# Reshaping a helical minibinder against a DUF3848 protein

The target is a DUF3848 domain-containing protein from a Clostridiales bacterium: MDTQQNLEWLLKEMSSKEFRAIKDRLPDILGSFLAYDLHFMRLTGVLDENGEAGENEYDEDEAFEFIYDAWLSDHPGEEDDDMLIASVLNRYMELQAEYL

The starting design is a minibinder of 93 residues: MRRLSEEELPKLYRELIRAMLRHLGADNLVEFYYKMKEISKEEDVEEKVEKAVEALRREIEENASPEDREFLRRFVEEHFDNLKRVFKRLFER

All structures and effects on binding described here are computed rather than measured.

The site is largely helical and rich in acidic residues. One stretch of the target presents Phe64 and Tyr68 among Asp61, Glu65 and Asp69. Another runs from Glu79 through three aspartates to Met83, Leu84, Ala86, Ser87 and Asn90. A loop bearing Glu18, Phe19, Ala21 and Ile22 completes the surface.

The binder meets this site mainly with its first two helices, and its Tyr13, Ile17, Leu29, Phe32 and Tyr33 all gather around target Met83. Each trial makes one or more swaps in the incumbent, the best design so far, and is judged against it.

## Trial 1: I17R/K37E

Under I17R/K37E, the predicted affinity of this binder moves downward, and the incumbent stays. Binder Ile17, in helix 1, rests against target Asp82 and Met83, while Lys37, in helix 2, only grazes target Asp81. The variant cannot be placed reliably, so its contacts are unknown. Arginine may be too polar for a spot beside methionine, and glutamate may be repelled by the aspartate, but the two effects cannot be separated.

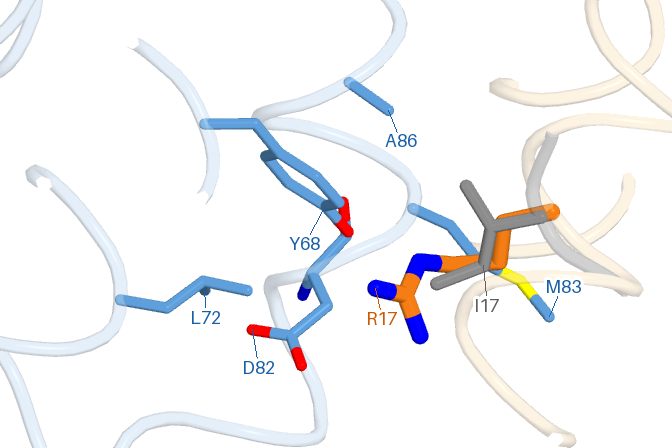
I17R, laid onto the earlier design's pose near target Asp82 and Met83, with the old side chain in gray, the new one in orange and target residues in blue. Only one of the repeated predictions is pictured each time, with dashes for its possible hydrogen bonds; the text follows the consensus of the predictions, so the two can differ.

## Trial 2: Y13R

The Y13R change seems to help predicted binding, and the variant becomes the incumbent. In helix 1, Tyr13 leans on target Met83; arginine instead lies along target Asp82 and forms a salt bridge with it. A positive charge plausibly suits this acidic turn better than an aromatic ring does. Elsewhere, binder Leu90 meets target Asp80 and binder Arg93 pairs with target Glu79, while binder Tyr34 eases away from target Ala21.

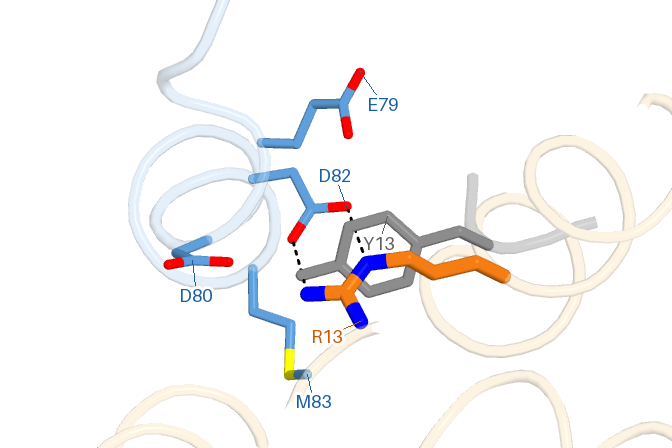
Y13R beside target Glu79, Asp80, Asp82 and Met83.

## Trial 3: R18I

The R18I variant shows much poorer predicted binding and is dropped. Arg18, in binder helix 1, bridges target Asp61 and Glu65 while resting on Phe64. Isoleucine could offer the ring a nonpolar surface, but it cannot pair with either acid. No dependable complex emerges, which suggests that this incumbent relies on those charge pairs.

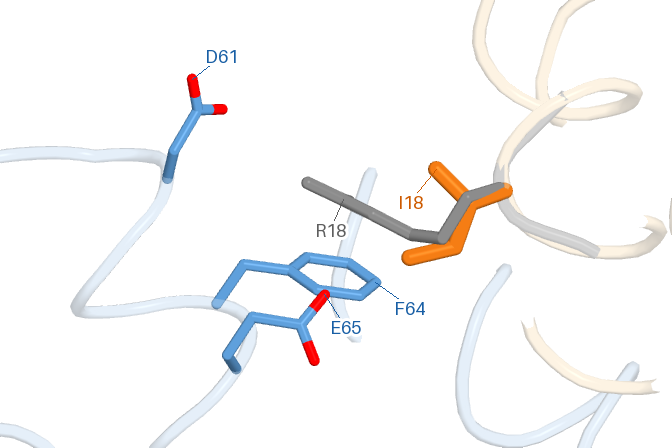
R18I, laid onto the earlier design's pose, with target Asp61, Phe64 and Glu65.

## Trial 4: L21F/V30N

For L21F/V30N, the predicted direction of binding is sharply downward, and neither swap is kept. Binder Leu21, in helix 1, fits among target Phe64, Ala86 and Asn90, and Val30, in helix 2, touches target Phe19. The variant's position is uncertain. Phenylalanine may crowd the first site, or asparagine may be a poor partner for the aromatic ring at the second.

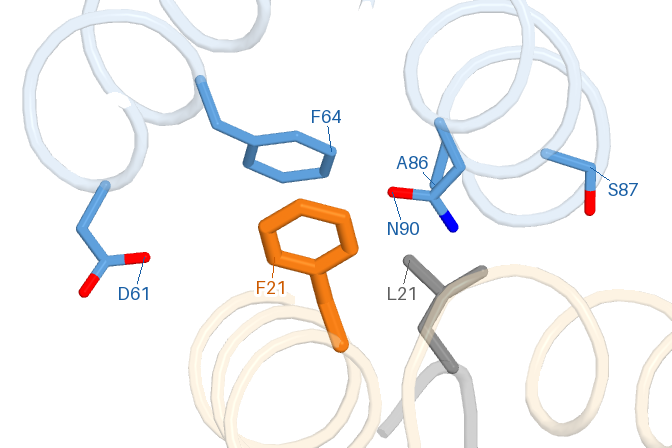
L21F among target Phe64, Ala86, Ser87 and Asn90.

## Trial 5: L29S/R93N

Relative to the incumbent, L29S/R93N seems to disfavor formation of the modelled complex, so it is set aside. Leu29, in binder helix 2, covers part of target Met83, and Arg93, at the binder's tail, forms a salt bridge with target Glu79. The swaps remove a nonpolar side chain and a charge at once. With no trustworthy structure for the variant, either could be responsible.

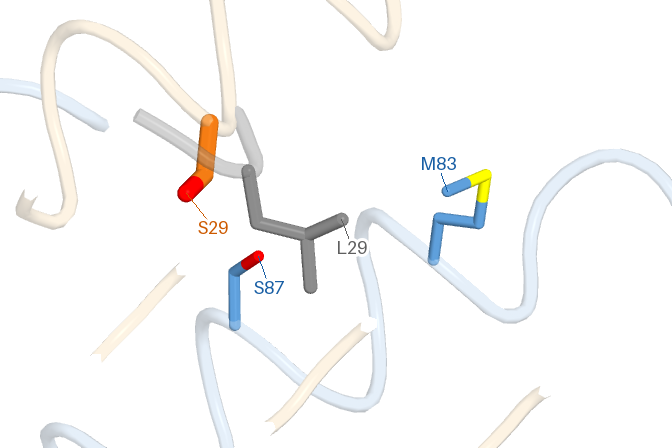
L29S next to target Met83 and Ser87.

## Trial 6: I17Q

Given I17Q, the model would expect greatly diminished binding, and the incumbent stands. The variant finds no well-defined position on the target. This lone swap replaces the branched hydrocarbon lying against target Asp82 and Met83 with a polar amide. Together with trial 1, it suggests that binder position 17 needs a nonpolar side chain.

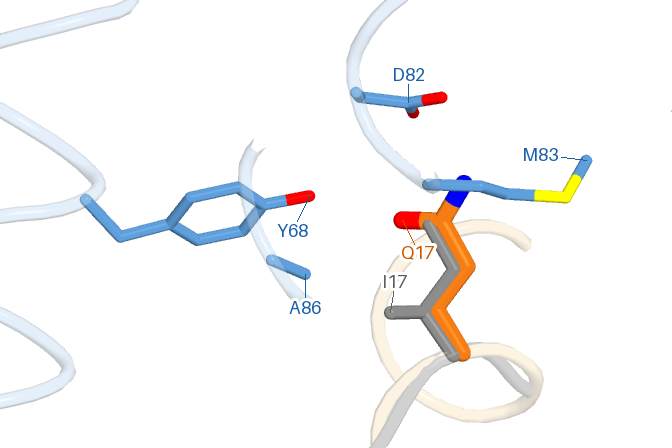
I17Q, laid onto the earlier design's pose, with target Tyr68, Asp82, Met83 and Ala86.

## Trial 7: L29A/Y33F/L90Q

Under L29A/Y33F/L90Q, predicted affinity falls, and the swaps are discarded. In binder helix 2, Ala29 no longer reaches target Met83. Phe33 still does, but it loses tyrosine's contact with target Leu84 and, lacking a hydroxyl, the hydrogen bond to Asp81. In helix 4, Gln90 gives up leucine's contact with target Asp80 and merely brushes Met83.

Helix 1 also changes partners, with binder Arg13 and Ile17 no longer nestling against target Asp82. New contacts to target Met83, Glu65 and Ser87 apparently do not compensate, though no single swap can be blamed.

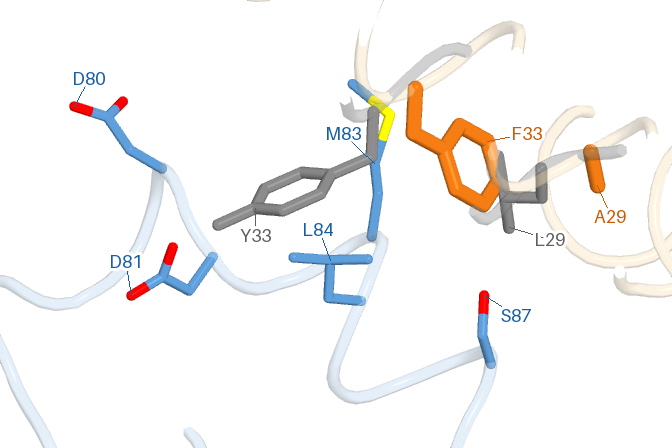
Y33F and L29A with target Asp81, Met83, Leu84 and Ser87.

## Trial 8: R13A/A26V/L29K

The R13A/A26V/L29K change seems to hurt predicted binding badly and is not retained. Alanine at binder position 13 cannot form the salt bridge to target Asp82. In helix 2, valine adds bulk where Ala26 sits against target Ser87, and lysine puts a charge where Leu29 meets target Met83. Each is a plausible liability, but the complex is too uncertain to tell them apart.

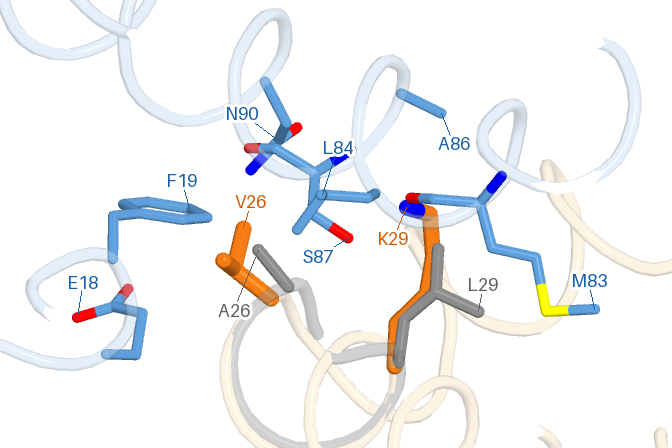
L29K and A26V, laid onto the earlier design's pose, near target Phe19, Met83 and Ser87.

## Trial 9: F32Y/Y34N

The F32Y/Y34N variant shows poorer predicted binding, leaving the incumbent in place. Both positions are in binder helix 2. Tyr32 keeps phenylalanine's contact with target Met83, with no new partner for its hydroxyl. Asn34 loses the light touches that Tyr34 makes on target Ala21, Ile22 and Leu84, and binder Ala26 parts from target Ser87. Helix 2 may sit less snugly as a result.

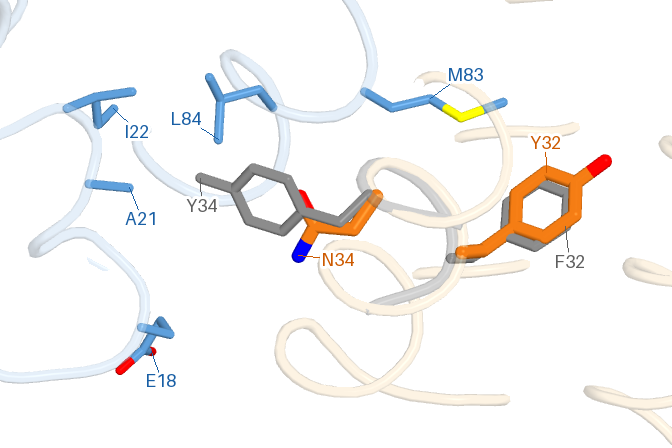
F32Y and Y34N with target Ala21, Ile22, Met83 and Leu84.

## Trial 10: Y33H

For Y33H, predicted binding heads upward, and this variant takes over as incumbent. Binder Tyr33 lies on target Met83 and Leu84 and hydrogen-bonds to Asp81. Histidine loses that bond but fits against all three residues, and binder Val30 gains a contact with target Leu84. A compact, polar ring may suit this boundary between acidic and nonpolar surface, and the hydrogen bond itself appears dispensable.

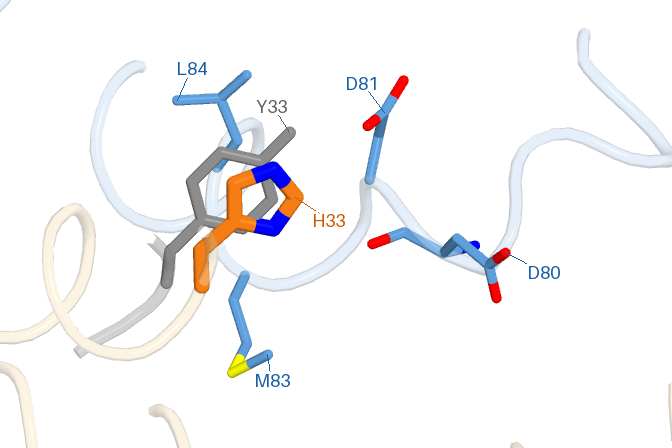
Y33H beside target Asp81, Met83 and Leu84.

## Trial 11: R13K/L90A/R93W

Relative to the incumbent, R13K/L90A/R93W seems to disfavor the modelled complex strongly, and it is rejected. Binder Lys13 preserves the salt bridge to target Asp82 but not arginine's close fit against it. Ala90 loses leucine's faint contact with target Asp80, and Trp93, like the arginine it replaces, only skims target Glu79. Binder Val30 also leaves target Phe19.

These modest changes do not fully explain so large a fall. Arginine's broad, flat end may matter at position 13, as may a positive charge at the tail.

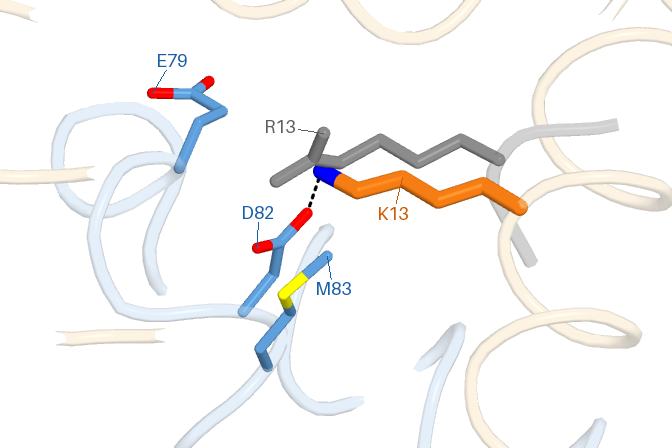
R13K with target Glu79, Asp82 and Met83.

## Trial 12: H33K

Given H33K, the model would expect far weaker binding, so histidine stays. Lysine might look a natural partner for target Asp81, but binder His33 also covers target Met83 and Leu84, and the variant has no convincing bound arrangement. A flexible, charged chain is probably a poor substitute for a ring on that nonpolar pair.

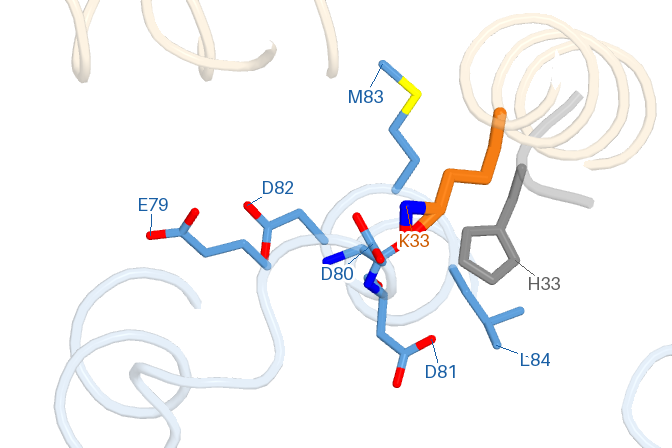
H33K near target Asp81, Met83 and Leu84.

## Trial 13: R14H

Under R14H, predicted affinity hardly moves, and the incumbent keeps its arginine. Arg14, in binder helix 1, forms salt bridges with target Glu65 and Asp69 and lies against Tyr68. Histidine retains the Tyr68 contact and both touches and hydrogen-bonds to Glu65, while binder Val30 slips off target Phe19. The new interactions appear to make up for the lost ones.

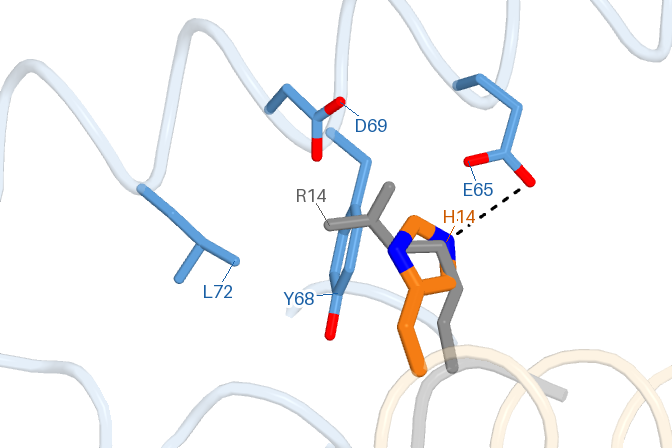
R14H with target Glu65, Tyr68 and Asp69.

## Trial 14: D27S

The D27S change seems to improve predicted binding and passes into the incumbent. Asp27, in binder helix 2, presses against target Glu18, bringing two negative charges together. Serine is small and neutral and makes only glancing contact, so relief of repulsion is the likely benefit. Binder Arg93 also gains a salt bridge to target Asp80.

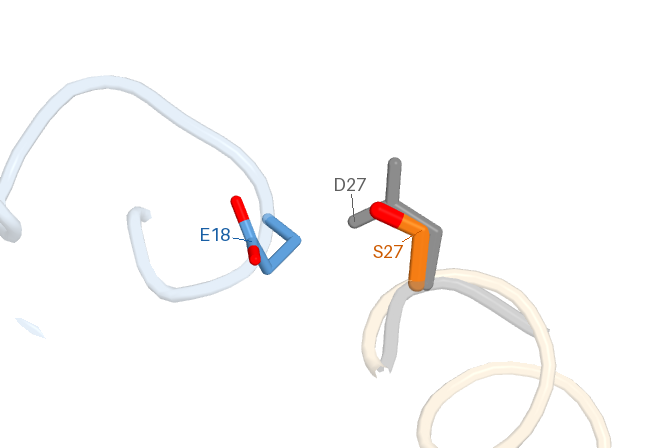
D27S opposite target Glu18.

## Trial 15: L29S/E59I

The L29S/E59I variant shows better predicted binding, and both swaps are carried forward. Binder Ser29 trades leucine's firm contact with target Met83 for light touches on Met83 and Ser87, and binder Ile17 settles against target Asp82 again. Position 59, in helix 3, has no lasting contact with the target as either residue.

The contacts do not clearly explain the gain, although E59I does remove a negative charge from a binder facing an acidic target. L29S also appears in trial 5, in an earlier incumbent and with another partner, so that setback does not show that Leu29 is essential.

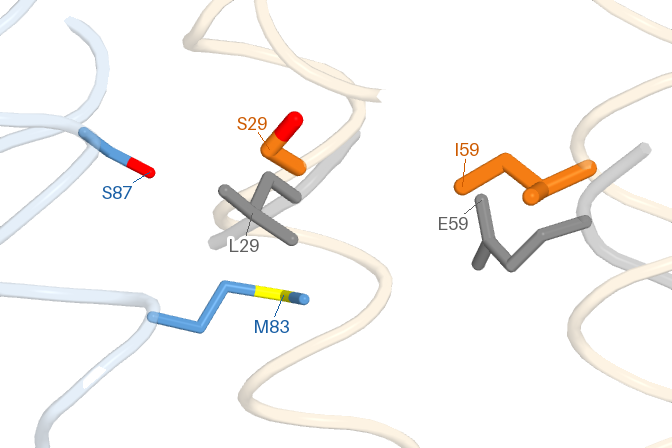
L29S and E59I, with target Met83 and Ser87.

## Trial 16: L21A/E46D

For L21A/E46D, the predicted trend in binding is steeply downward, and the incumbent remains. Binder Leu21 now touches target Phe64, Ala86, Ser87 and Asn90, a spread that alanine is too short to cover. Glu46, in helix 3, has no regular partner on the target. Lost packing at position 21 is the likelier cause in this background, but the variant's placement is unresolved and E46D may contribute.

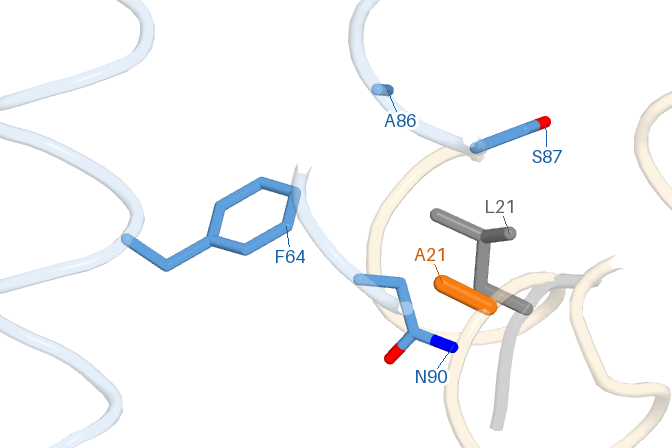
L21A among target Phe64, Ala86, Ser87 and Asn90.

## Trial 17: R18I/L21A/M36L

Relative to the incumbent, R18I/L21A/M36L seems to favor the modelled complex, and all three swaps are adopted. Binder Ile18 gives up arginine's salt bridges and lies across target Phe64, Glu65 and Tyr68. Ala21 sits against target Ala86 and makes a backbone hydrogen bond to Asn90. Position 36, in helix 2, remains without a steady partner on the target.

Binder Arg22 now reaches target Phe64 and, in this complex, pairs with Asp61, taking over part of Arg18's role. Binder Arg13 fits against target Asp82 and hydrogen-bonds to the Glu79 backbone. Against these gains, binder Arg14 leaves target Tyr68 and binder Lys37 loses a salt bridge to target Asp81.

R18I and L21A each belong to an earlier variant with a large predicted loss. Shortening both side chains together may let helix 1 seat differently, but M36L and the swaps adopted in the meantime could also matter.

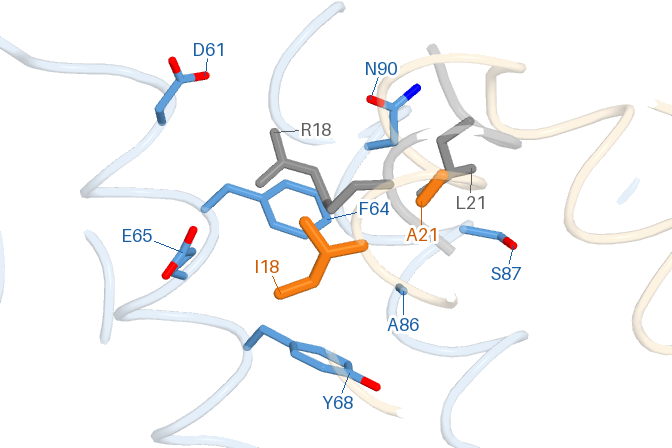
L21A and R18I with target Asp61, Phe64, Glu65, Tyr68, Ala86 and Asn90.

## What this target wants from a binder

The best design overall comes from trial 17. It carries Y13R/R18I/L21A/D27S/L29S/Y33H/M36L/E59I, has a confidently modelled interface and is predicted to bind far better than the starting design.

Its sequence is: MRRLSEEELPKLRRELIIAMARHLGASNSVEFHYKLKEISKEEDVEEKVEKAVEALRRIIEENASPEDREFLRRFVEEHFDNLKRVFKRLFER

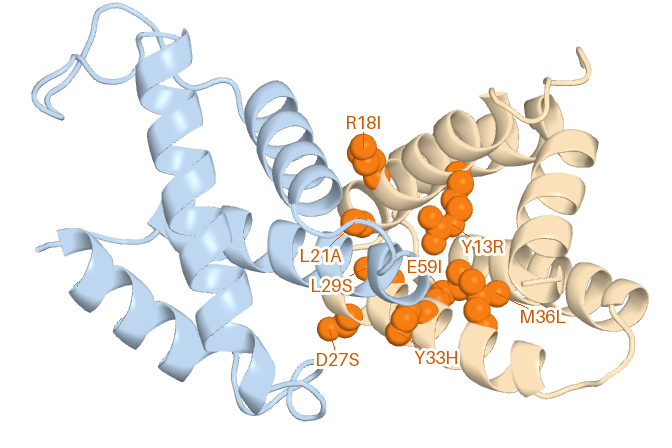
The whole final complex, with the target in pale blue, the binder in pale orange and side chains that differ from the start as orange spheres.

The predictions favor a largely nonpolar center around target Met83 and Leu84, supplied by binder Ile17, Met20, Val30, Phe32 and His33. Position 17 appears to need a hydrophobic side chain, and position 33 a ring, with histidine preferred to tyrosine.

Around that center, they favor arginines facing the target's acids: binder position 13 for Asp82, 22 for Asp61, 93 for Asp80, and 14 for Glu65 and Asp69, where histidine does about as well. Small residues line helix 2 in the final model, with binder Ala26 against target Phe19 and Ser87, and binder Ser27 and Ser29 hydrogen-bonded to target Glu18 and Ser87, respectively. Near target Phe64, binder positions 18 and 21 are best chosen together, either as arginine with leucine or, as in the final design, isoleucine with alanine.

The predictions argue against an acid opposite target Glu18, a polar side chain at binder position 17, lysine at 33, and shortening 18 or 21 without regard to the other.